The surface that this binder covers on a DUF5655 domain-containing protein from Actinomycetes has two parts. One is a helical patch built around a tryptophan. The other is a sheet of small polar residues, bordered by arginines and by a loop that carries a tyrosine. The binder is a 66-residue minibinder with four helices. All structures and outcomes described here are computed predictions, not experimental findings.

Target sequence: MVRKHEDGLGDEALRQATGRGREEWRAHLLETGAREWDHARIARHLVEVEGVDGWWAQGITVDFEQAHQGRLPGQQKDGTFSVSVTRTLPAARLEALDAVTTAVTARHGEPHSANRAARYPVVRWRLDDGTRLSATAQPEKATGTPVSLTRERLPGHPEMEGAREEIVALLEEVAHRVG

Starting binder: NAFLYLLENGFDKEDFLEFARYLLKGGDPDEEFGASDDPDDASSKMARYAVEFYKETAPLFRKELQ

Computed backbone of the complex, before any changes:
């Protein structure tokens, strides 16, 4: 299983970048009264008052909101769940997308649609259970092409976790074939 | 939450900054992510959330966007 970052921020990296870990930021924000603030206000406070880098400020804000607003990871506004897993493949951008597409197609049938001309090329499936899959390739990086496989319209958190396991296994299989 | 959507879909800070610069040059987010005419497709959501996050946070990245 590839490393996961879905538990929120890595405490060591966060501490190095900002001087505080997750629990310390949560406590500080509670003391400041941030529970009553919207997302934009919390993030702005972190940047303007606490001097936090904008990207880390967003991460701290989301972590605080999840801890104090009860939102489950992957839950969408409409109440359905989604999950995405990204894996870097040692192949050119469209070659990597095609390898993933072949594996998904073997399991779920032909894609519903595709856009290979986009800078983030995408292939889409609509599954018989009413859920969706999308495969997207990012611009090639020094280590290869990151490909994301996303499942959406899941009815609950348990189904999200099952879908994650399936996607991880599929991407590992593809990575072995390509590499 | 726009930030979380980007992060879950594999965007890092540099990916976002490149997207923000693309927007500043007049780029079309739908062309960037391959959005469809179905607003519920993941790529269409990605385009919308990336724009939403840009609009919400651009002042916070001012130095890096020049």
């Amino acid at each position: 299983m590839v490393r996961k970052h879905e538990d929120g921020l890595g405490d060591e990296a966060l501490r190095q970048a900002t001087g505080r870990g997750r629990e310390e930021w949560r406590a500080h924000l509670l003391e400041t009264g941030a529970r009553e603030w919207d997302h934009a206000r919390i993030a702005r406070h972190l940047v303007e008052v606490e001097g936090v880098d904008g990207w880390w400020a967003q991460g701290i804000t989301v972590d605080f909101e999840q801890a104090h607003q009860g939102r489950l990871p992957g839950q969408q506004k409409d109440g359905t769940f989604s999950v995405s897993v990204t894996r870097t493949l040692p192949a050119a951008r469209l070659e990597a997308l095609d390898a993933v597409t072949t594996a998904v197609t073997a399991r779920h049938g032909e894609p519903h649609s595709a856009n290979r001309a986009a800078r983030y090329p995408v292939v889409r499936w609509r599954l018989d259970d009413g859920t969706r899959l999308s495969a997207t390739a990012q611009p090639e990086k020094a280590t290869g092409t990151p490909v994301s496989l996303t499942r959406e319209r899941l009815p609950g958190h348990p189904e999200m976790e099952g879908a994650r396991e399936e996607i991880v296994a599929l991407l590992e299989e593809v990575a072995h074939r390509v590499g | 939450n726009a930030f979380l959507y980007l992060l879950e879909n594999g965007f890092d800070k540099e990916d976002f900054l490149e997207f923000a610069r693309y927007l500043l040059k007049g780029g079309d987010p739908d062309e960037e992510f391959g959005a469809s005419d179905d607003p519920d497709d993941a790529s269409s959501k990605m385009a919308r959330y990336a724009v939403e996050f840009y609009k919400e946070t651009a002042p916070l990245f001012r130095k890096e966007l020049q």

At the outset, binder residues F3, F16, F53 and F61 gather around target W55. Binder E32 pairs its backbone with target R119 and Y120, while binder D38 and D41 face the target's cluster of R124, R126 and R132. Each variant is made from, and compared with, the best design so far, called the template.

The first mutation, D15->N, alters an aspartate in binder helix 2 that forms a salt bridge with target K141. For this variant, we'd expect binding to be stronger than the template's, and it is carried forward. The asparagine only grazes target Y120 and Q138. Losing a salt bridge does not explain a gain, though a neutral amide may cost less to withdraw from water.

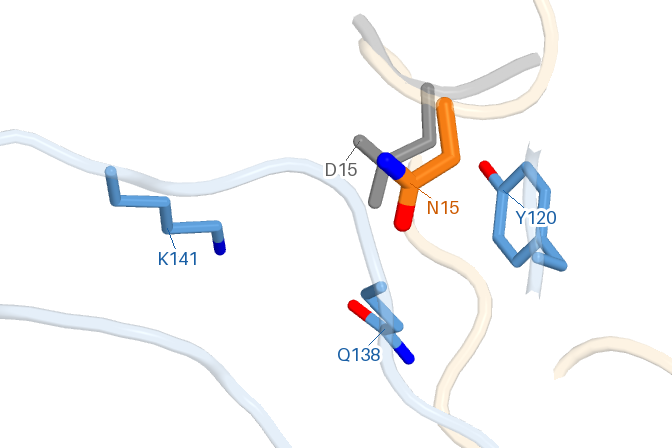
D15->N near target Y120, Q138 and K141, with the old side chain in gray, the new one in orange and target residues in blue. The close-ups each come from a single predicted structure, whose polar contacts are dashed; a bond that most other predictions lack is treated as absent in the text.

E32->Y replaces the helix 3 glutamate that lies against target R119 and Y120 and pairs with the arginine's charge. All told, the variant is predicted to bind more strongly, and it becomes the template. Tyrosine keeps the backbone hydrogen bonds and the packing without the salt bridge. Its ring probably offers these two flat side chains a better surface.

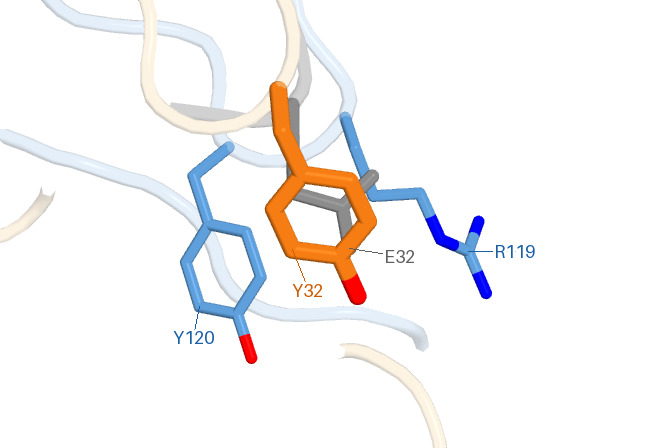
E32->Y beside target R119 and Y120.

N9->I changes a helix 1 asparagine in light contact with target S84, Q138, S148 and T150. As a result, much predicted affinity is lost. Although the isoleucine's backbone bonds to target S148, its branched, nonpolar side chain may suit this hydroxyl-rich patch poorly.

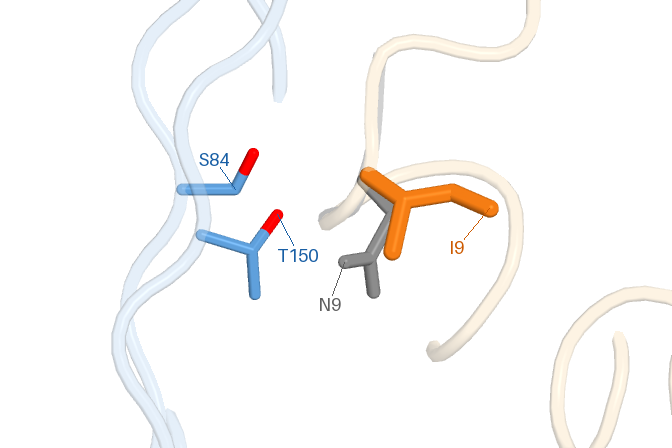
N9->I beside target S84 and T150.

L4->Y/F11->V/E64->Y alters a helix 1 leucine resting on target R71, a loop phenylalanine on target Y120 and a helix 4 glutamate near target D53. The combination appears highly detrimental to modelled binding. The tyrosines hydrogen-bond to target Q66 and D53, respectively, but the valine scarcely reaches Y120. Lost packing at position 11 may outweigh the new bonds, although no mutation is tested alone.

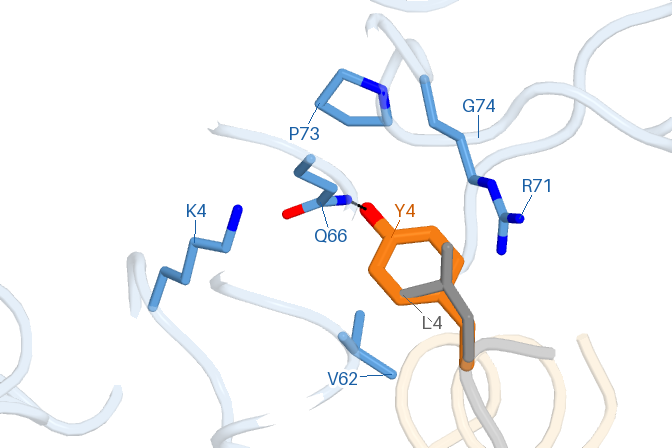
L4->Y among target V62, Q66, R71, P73 and G74.

D38->N neutralizes a binder loop aspartate that forms salt bridges with target R126 and R132. Here we'd expect weaker binding than the template's. The asparagine makes only glancing contact with those arginines, and binder D41 also loses its bridge to R126. The likely cost is ion pairs given up with little in their place.

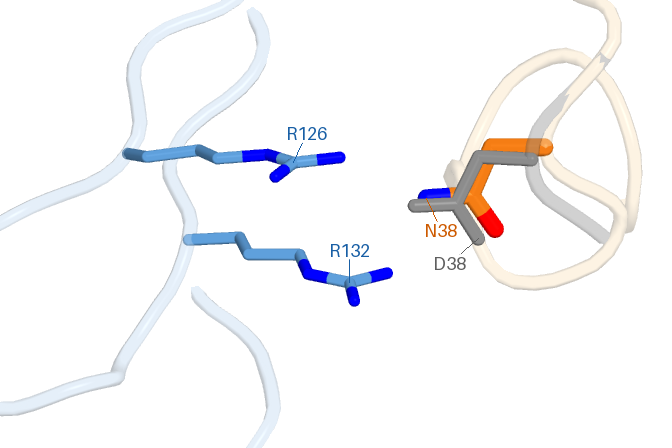
D38->N beside target R126 and R132.

D12->A/K13->E/N15->M changes the start of binder helix 2 and the loop before it. In the template, D12 pairs with target K141, K13 pairs with target D53 and leans on W55, and N15 hydrogen-bonds to target Y120. Overall, the variant is computed to bind far more weakly. No reliable bound arrangement emerges, so its contacts are unknown. Repulsion between the new glutamate and target D53 is one plausible contributor.

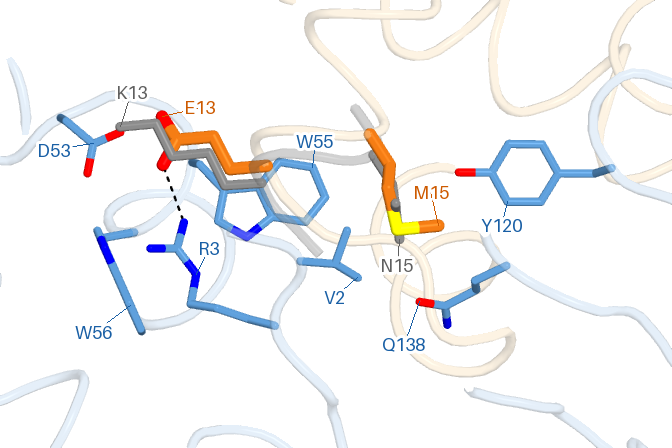
K13->E/N15->M near target D53, W55, W56, Y120 and Q138.

E8->Y replaces a helix 1 glutamate that forms a salt bridge with target R71. With this change, predicted affinity falls sharply. The tyrosine lies against target G74 and bonds to its backbone, and further hydrogen bonds appear elsewhere. The missing charge may matter, but the contacts do not readily account for so large a loss.

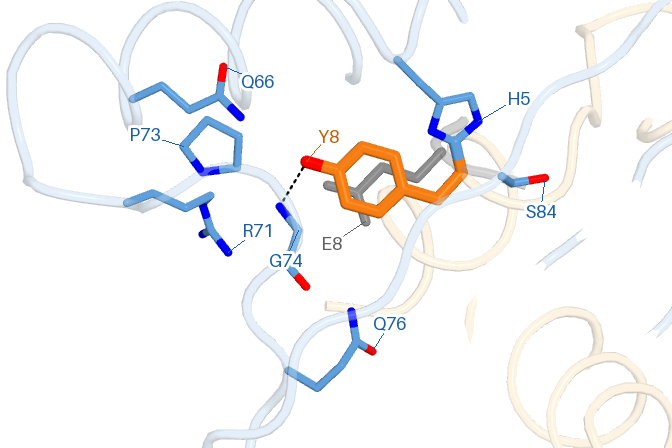
E8->Y near target R71, G74, Q76 and S84.

N9->Q/F11->M/N15->D alters binder residues that, respectively, brush the target sheet, rest on target Y120 and hydrogen-bond to that tyrosine. The set appears beneficial to predicted binding, and all three mutations enter the template. Q9 hydrogen-bonds to target T150 and, through its backbone, to Q138 and S148. M11 lightly touches target W55 and Y120, and D15 regains target K141. Since aspartate was earlier the less favored residue at 15, the gain may come from the other two positions or from the changed context.

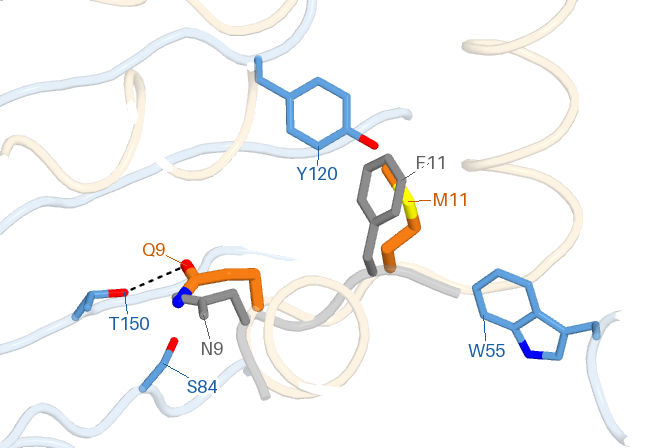
N9->Q/F11->M near target W55, S84, Y120 and T150.

Q9->N/L23->V/A42->P shortens that glutamine, changes a helix 2 leucine with no lasting target contact, and replaces a helix 4 alanine whose backbone bonds to target E152. We'd expect this variant to bind more weakly than the template. Position 9 loses its bond to target S148. Proline fits against target S134, T150 and E152 but has no backbone NH to donate. Either lost bond, or altered packing within the binder, could be responsible.

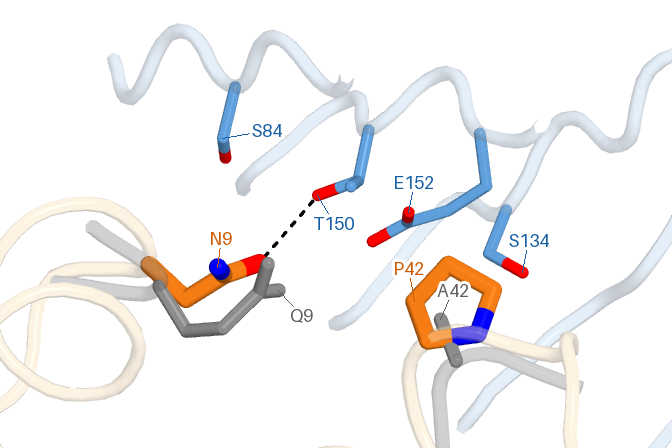
Q9->N/A42->P near target S84, S134, T150 and E152.

Y32->E returns the tyrosine lying on target R119 and Y120 to glutamate. On balance, the variant binds far more weakly in the prediction. Backbone pairing and packing persist, but the original salt bridge does not reappear. Both directions of this exchange therefore suggest that the aromatic ring itself is valuable.

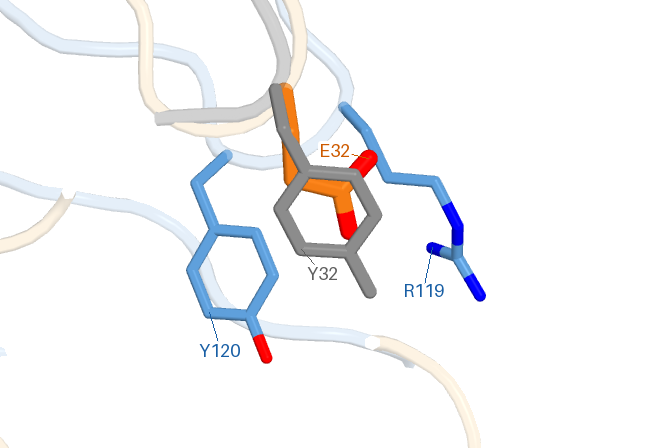
Y32->E beside target R119 and Y120.

A20->I enlarges a helix 2 alanine that has no persistent contact with the target. As a result, computed affinity is lost. Isoleucine makes no such contact either, so the interface offers no explanation. The extra bulk may disturb the binder's own fold.

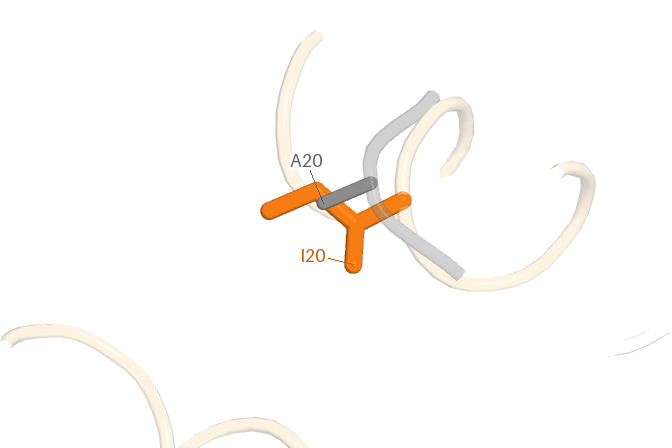
A20->I, with no target residue close enough to be drawn.

E8->S/F16->I/E18->L changes a glutamate now skimming target S82 to S84, along with two helix 2 residues: a phenylalanine on target W55 and a glutamate paired with target R119. Together they appear very damaging to predicted binding. The serine's backbone bonds to S84, isoleucine still meets W55, and leucine settles on target P139. Loss of the salt bridge or of the aromatic ring could each contribute.

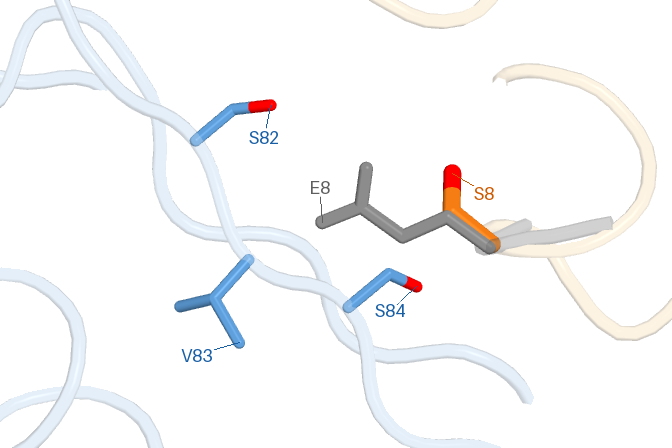
E8->S beside target S82, V83 and S84.

D12->T/Y32->E/A42->P alters the binder's partners for target K141, for R119 and Y120, and for E152, respectively. Expected binding is far weaker than the template's. The binder cannot be placed on the target with confidence. Y32->E is costly alone and probably contributes, while the share of the other two mutations is unresolved.

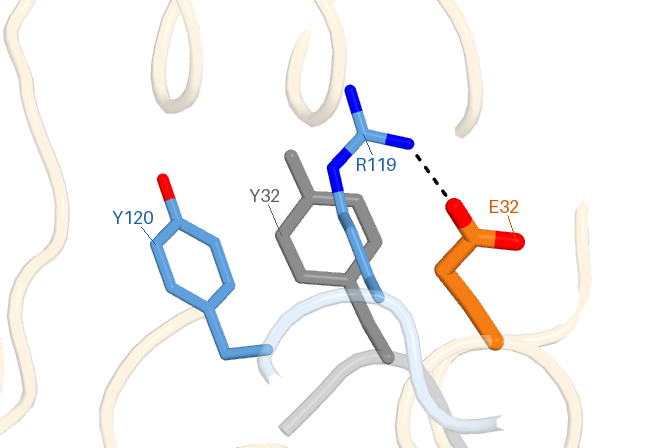
Y32->E, one of the three mutations, beside target R119 and Y120.

E64->D shortens the helix 4 glutamate that sits near the like charge of target D53. All told, the variant is predicted to bind about as well as the template, which is retained. Aspartate leaves a negative charge near D53, so any repulsion presumably remains.

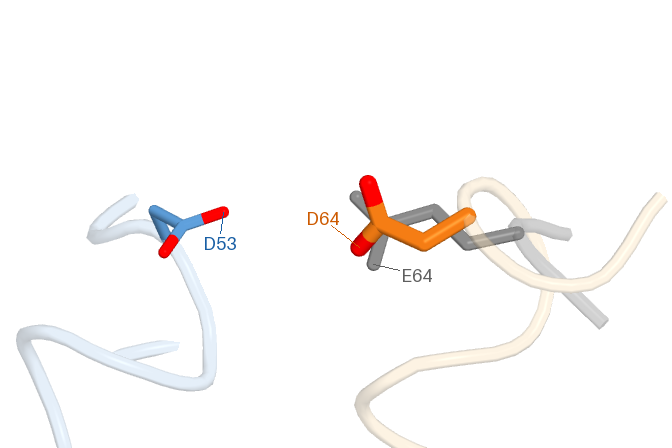
E64->D beside target D53.

F16->Y adds a hydroxyl to the helix 2 ring that rests on target W55. Modelled affinity is neither clearly gained nor lost, and the template stands. Tyrosine meets W55 too, suggesting that the ring supplies the contact and the hydroxyl is merely tolerated.

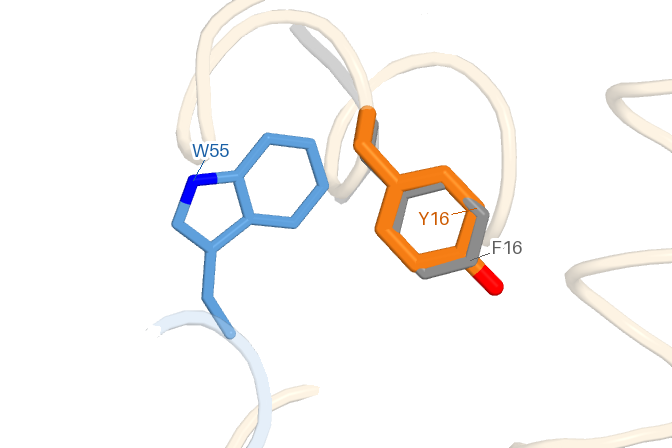
F16->Y beside target W55.

Q9->H replaces the glutamine bonded to target Q138, S148 and T150. The mutation appears inconsequential for predicted binding and is not kept. Histidine preserves the backbone bonds and lies against target S84 and T150, which may compensate for the lost hydrogen bond to T150.

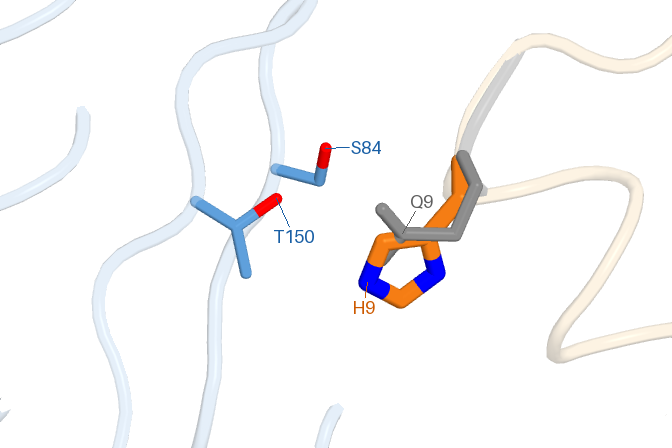
Q9->H beside target S84 and T150.

Q9->H/A42->S/E52->S repeats that mutation with two in helix 4, at the alanine bonded to target E152 and at a glutamate without a stable target partner. We'd expect binding on par with the template's, so the template is unchanged. Histidine again rests on target S84 and T150. Binder S42 hydrogen-bonds to target S134 instead of E152, possibly an even trade.

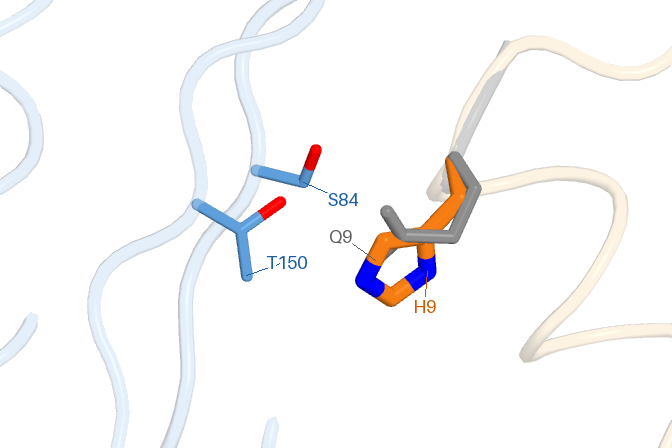
Q9->H, one of the three mutations, beside target S84 and T150.

F3->M/E31->S/D38->Q changes a helix 1 phenylalanine on target W55, Q58 and G59, a helix 3 glutamate grazing target A118 and R119, and the aspartate paired with target R126 and R132. Taken together, the variant is predicted to bind more strongly, and it becomes the template. Methionine keeps the ring's contacts and adds target V62, serine remains peripheral, and glutamine hydrogen-bonds to R132. The flexible methionine may fit the target helix better, and glutamine may reach where asparagine could not, but their effects are not separated.

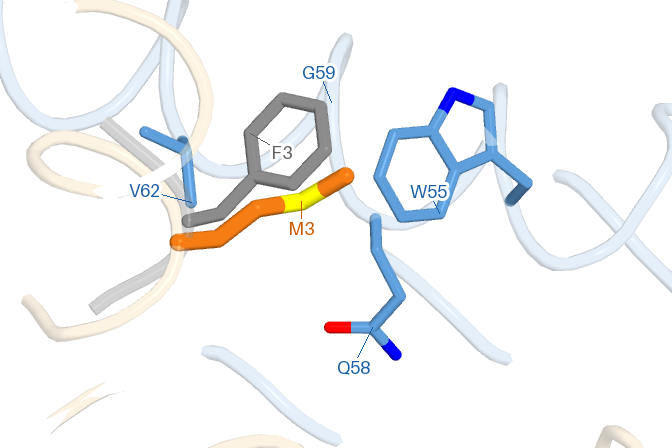
F3->M against target W55, Q58, G59 and V62.

This last variant is the best design overall. It differs from the start by F3->M/N9->Q/F11->M/E31->S/E32->Y/D38->Q and is predicted to bind far more strongly, with a confidently modelled interface.

Final binder: NAMLYLLEQGMDKEDFLEFARYLLKGGDPDSYFGASDQPDDASSKMARYAVEFYKETAPLFRKELQ

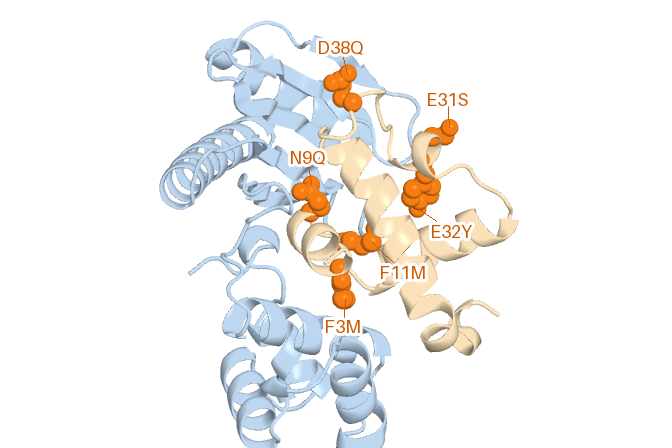
The whole final complex, with the target in pale blue, the binder in pale orange and side chains that differ from the start as orange spheres.

Against this target, the predictions favor a binder that covers the W55 patch with large hydrophobic side chains: methionine at 3 in the best design, phenylalanine or tyrosine at 16, and the phenylalanines at 53 and 61, which were never varied. The clearest single preference is for tyrosine over glutamate at binder position 32, where backbone pairing holds the ring against target R119 and Y120. At binder position 9, facing the polar sheet, glutamine and histidine serve about equally, whereas isoleucine is disfavored.

Around these contacts, the favored design pairs binder E8, D12, E18 and D41 with the target's basic residues, and binder K13 with target D53. Not every salt bridge is required, since position 15 appears in improved variants as either asparagine or aspartate, and position 38 accepts glutamine alongside other changes, though asparagine alone does worse. The predictions argue against tyrosine at 8, isoleucine at 20, and changing several charged contacts at once. They also give no reason to chase hydrogen bonds for their own sake, as several variants gain them while losing predicted affinity.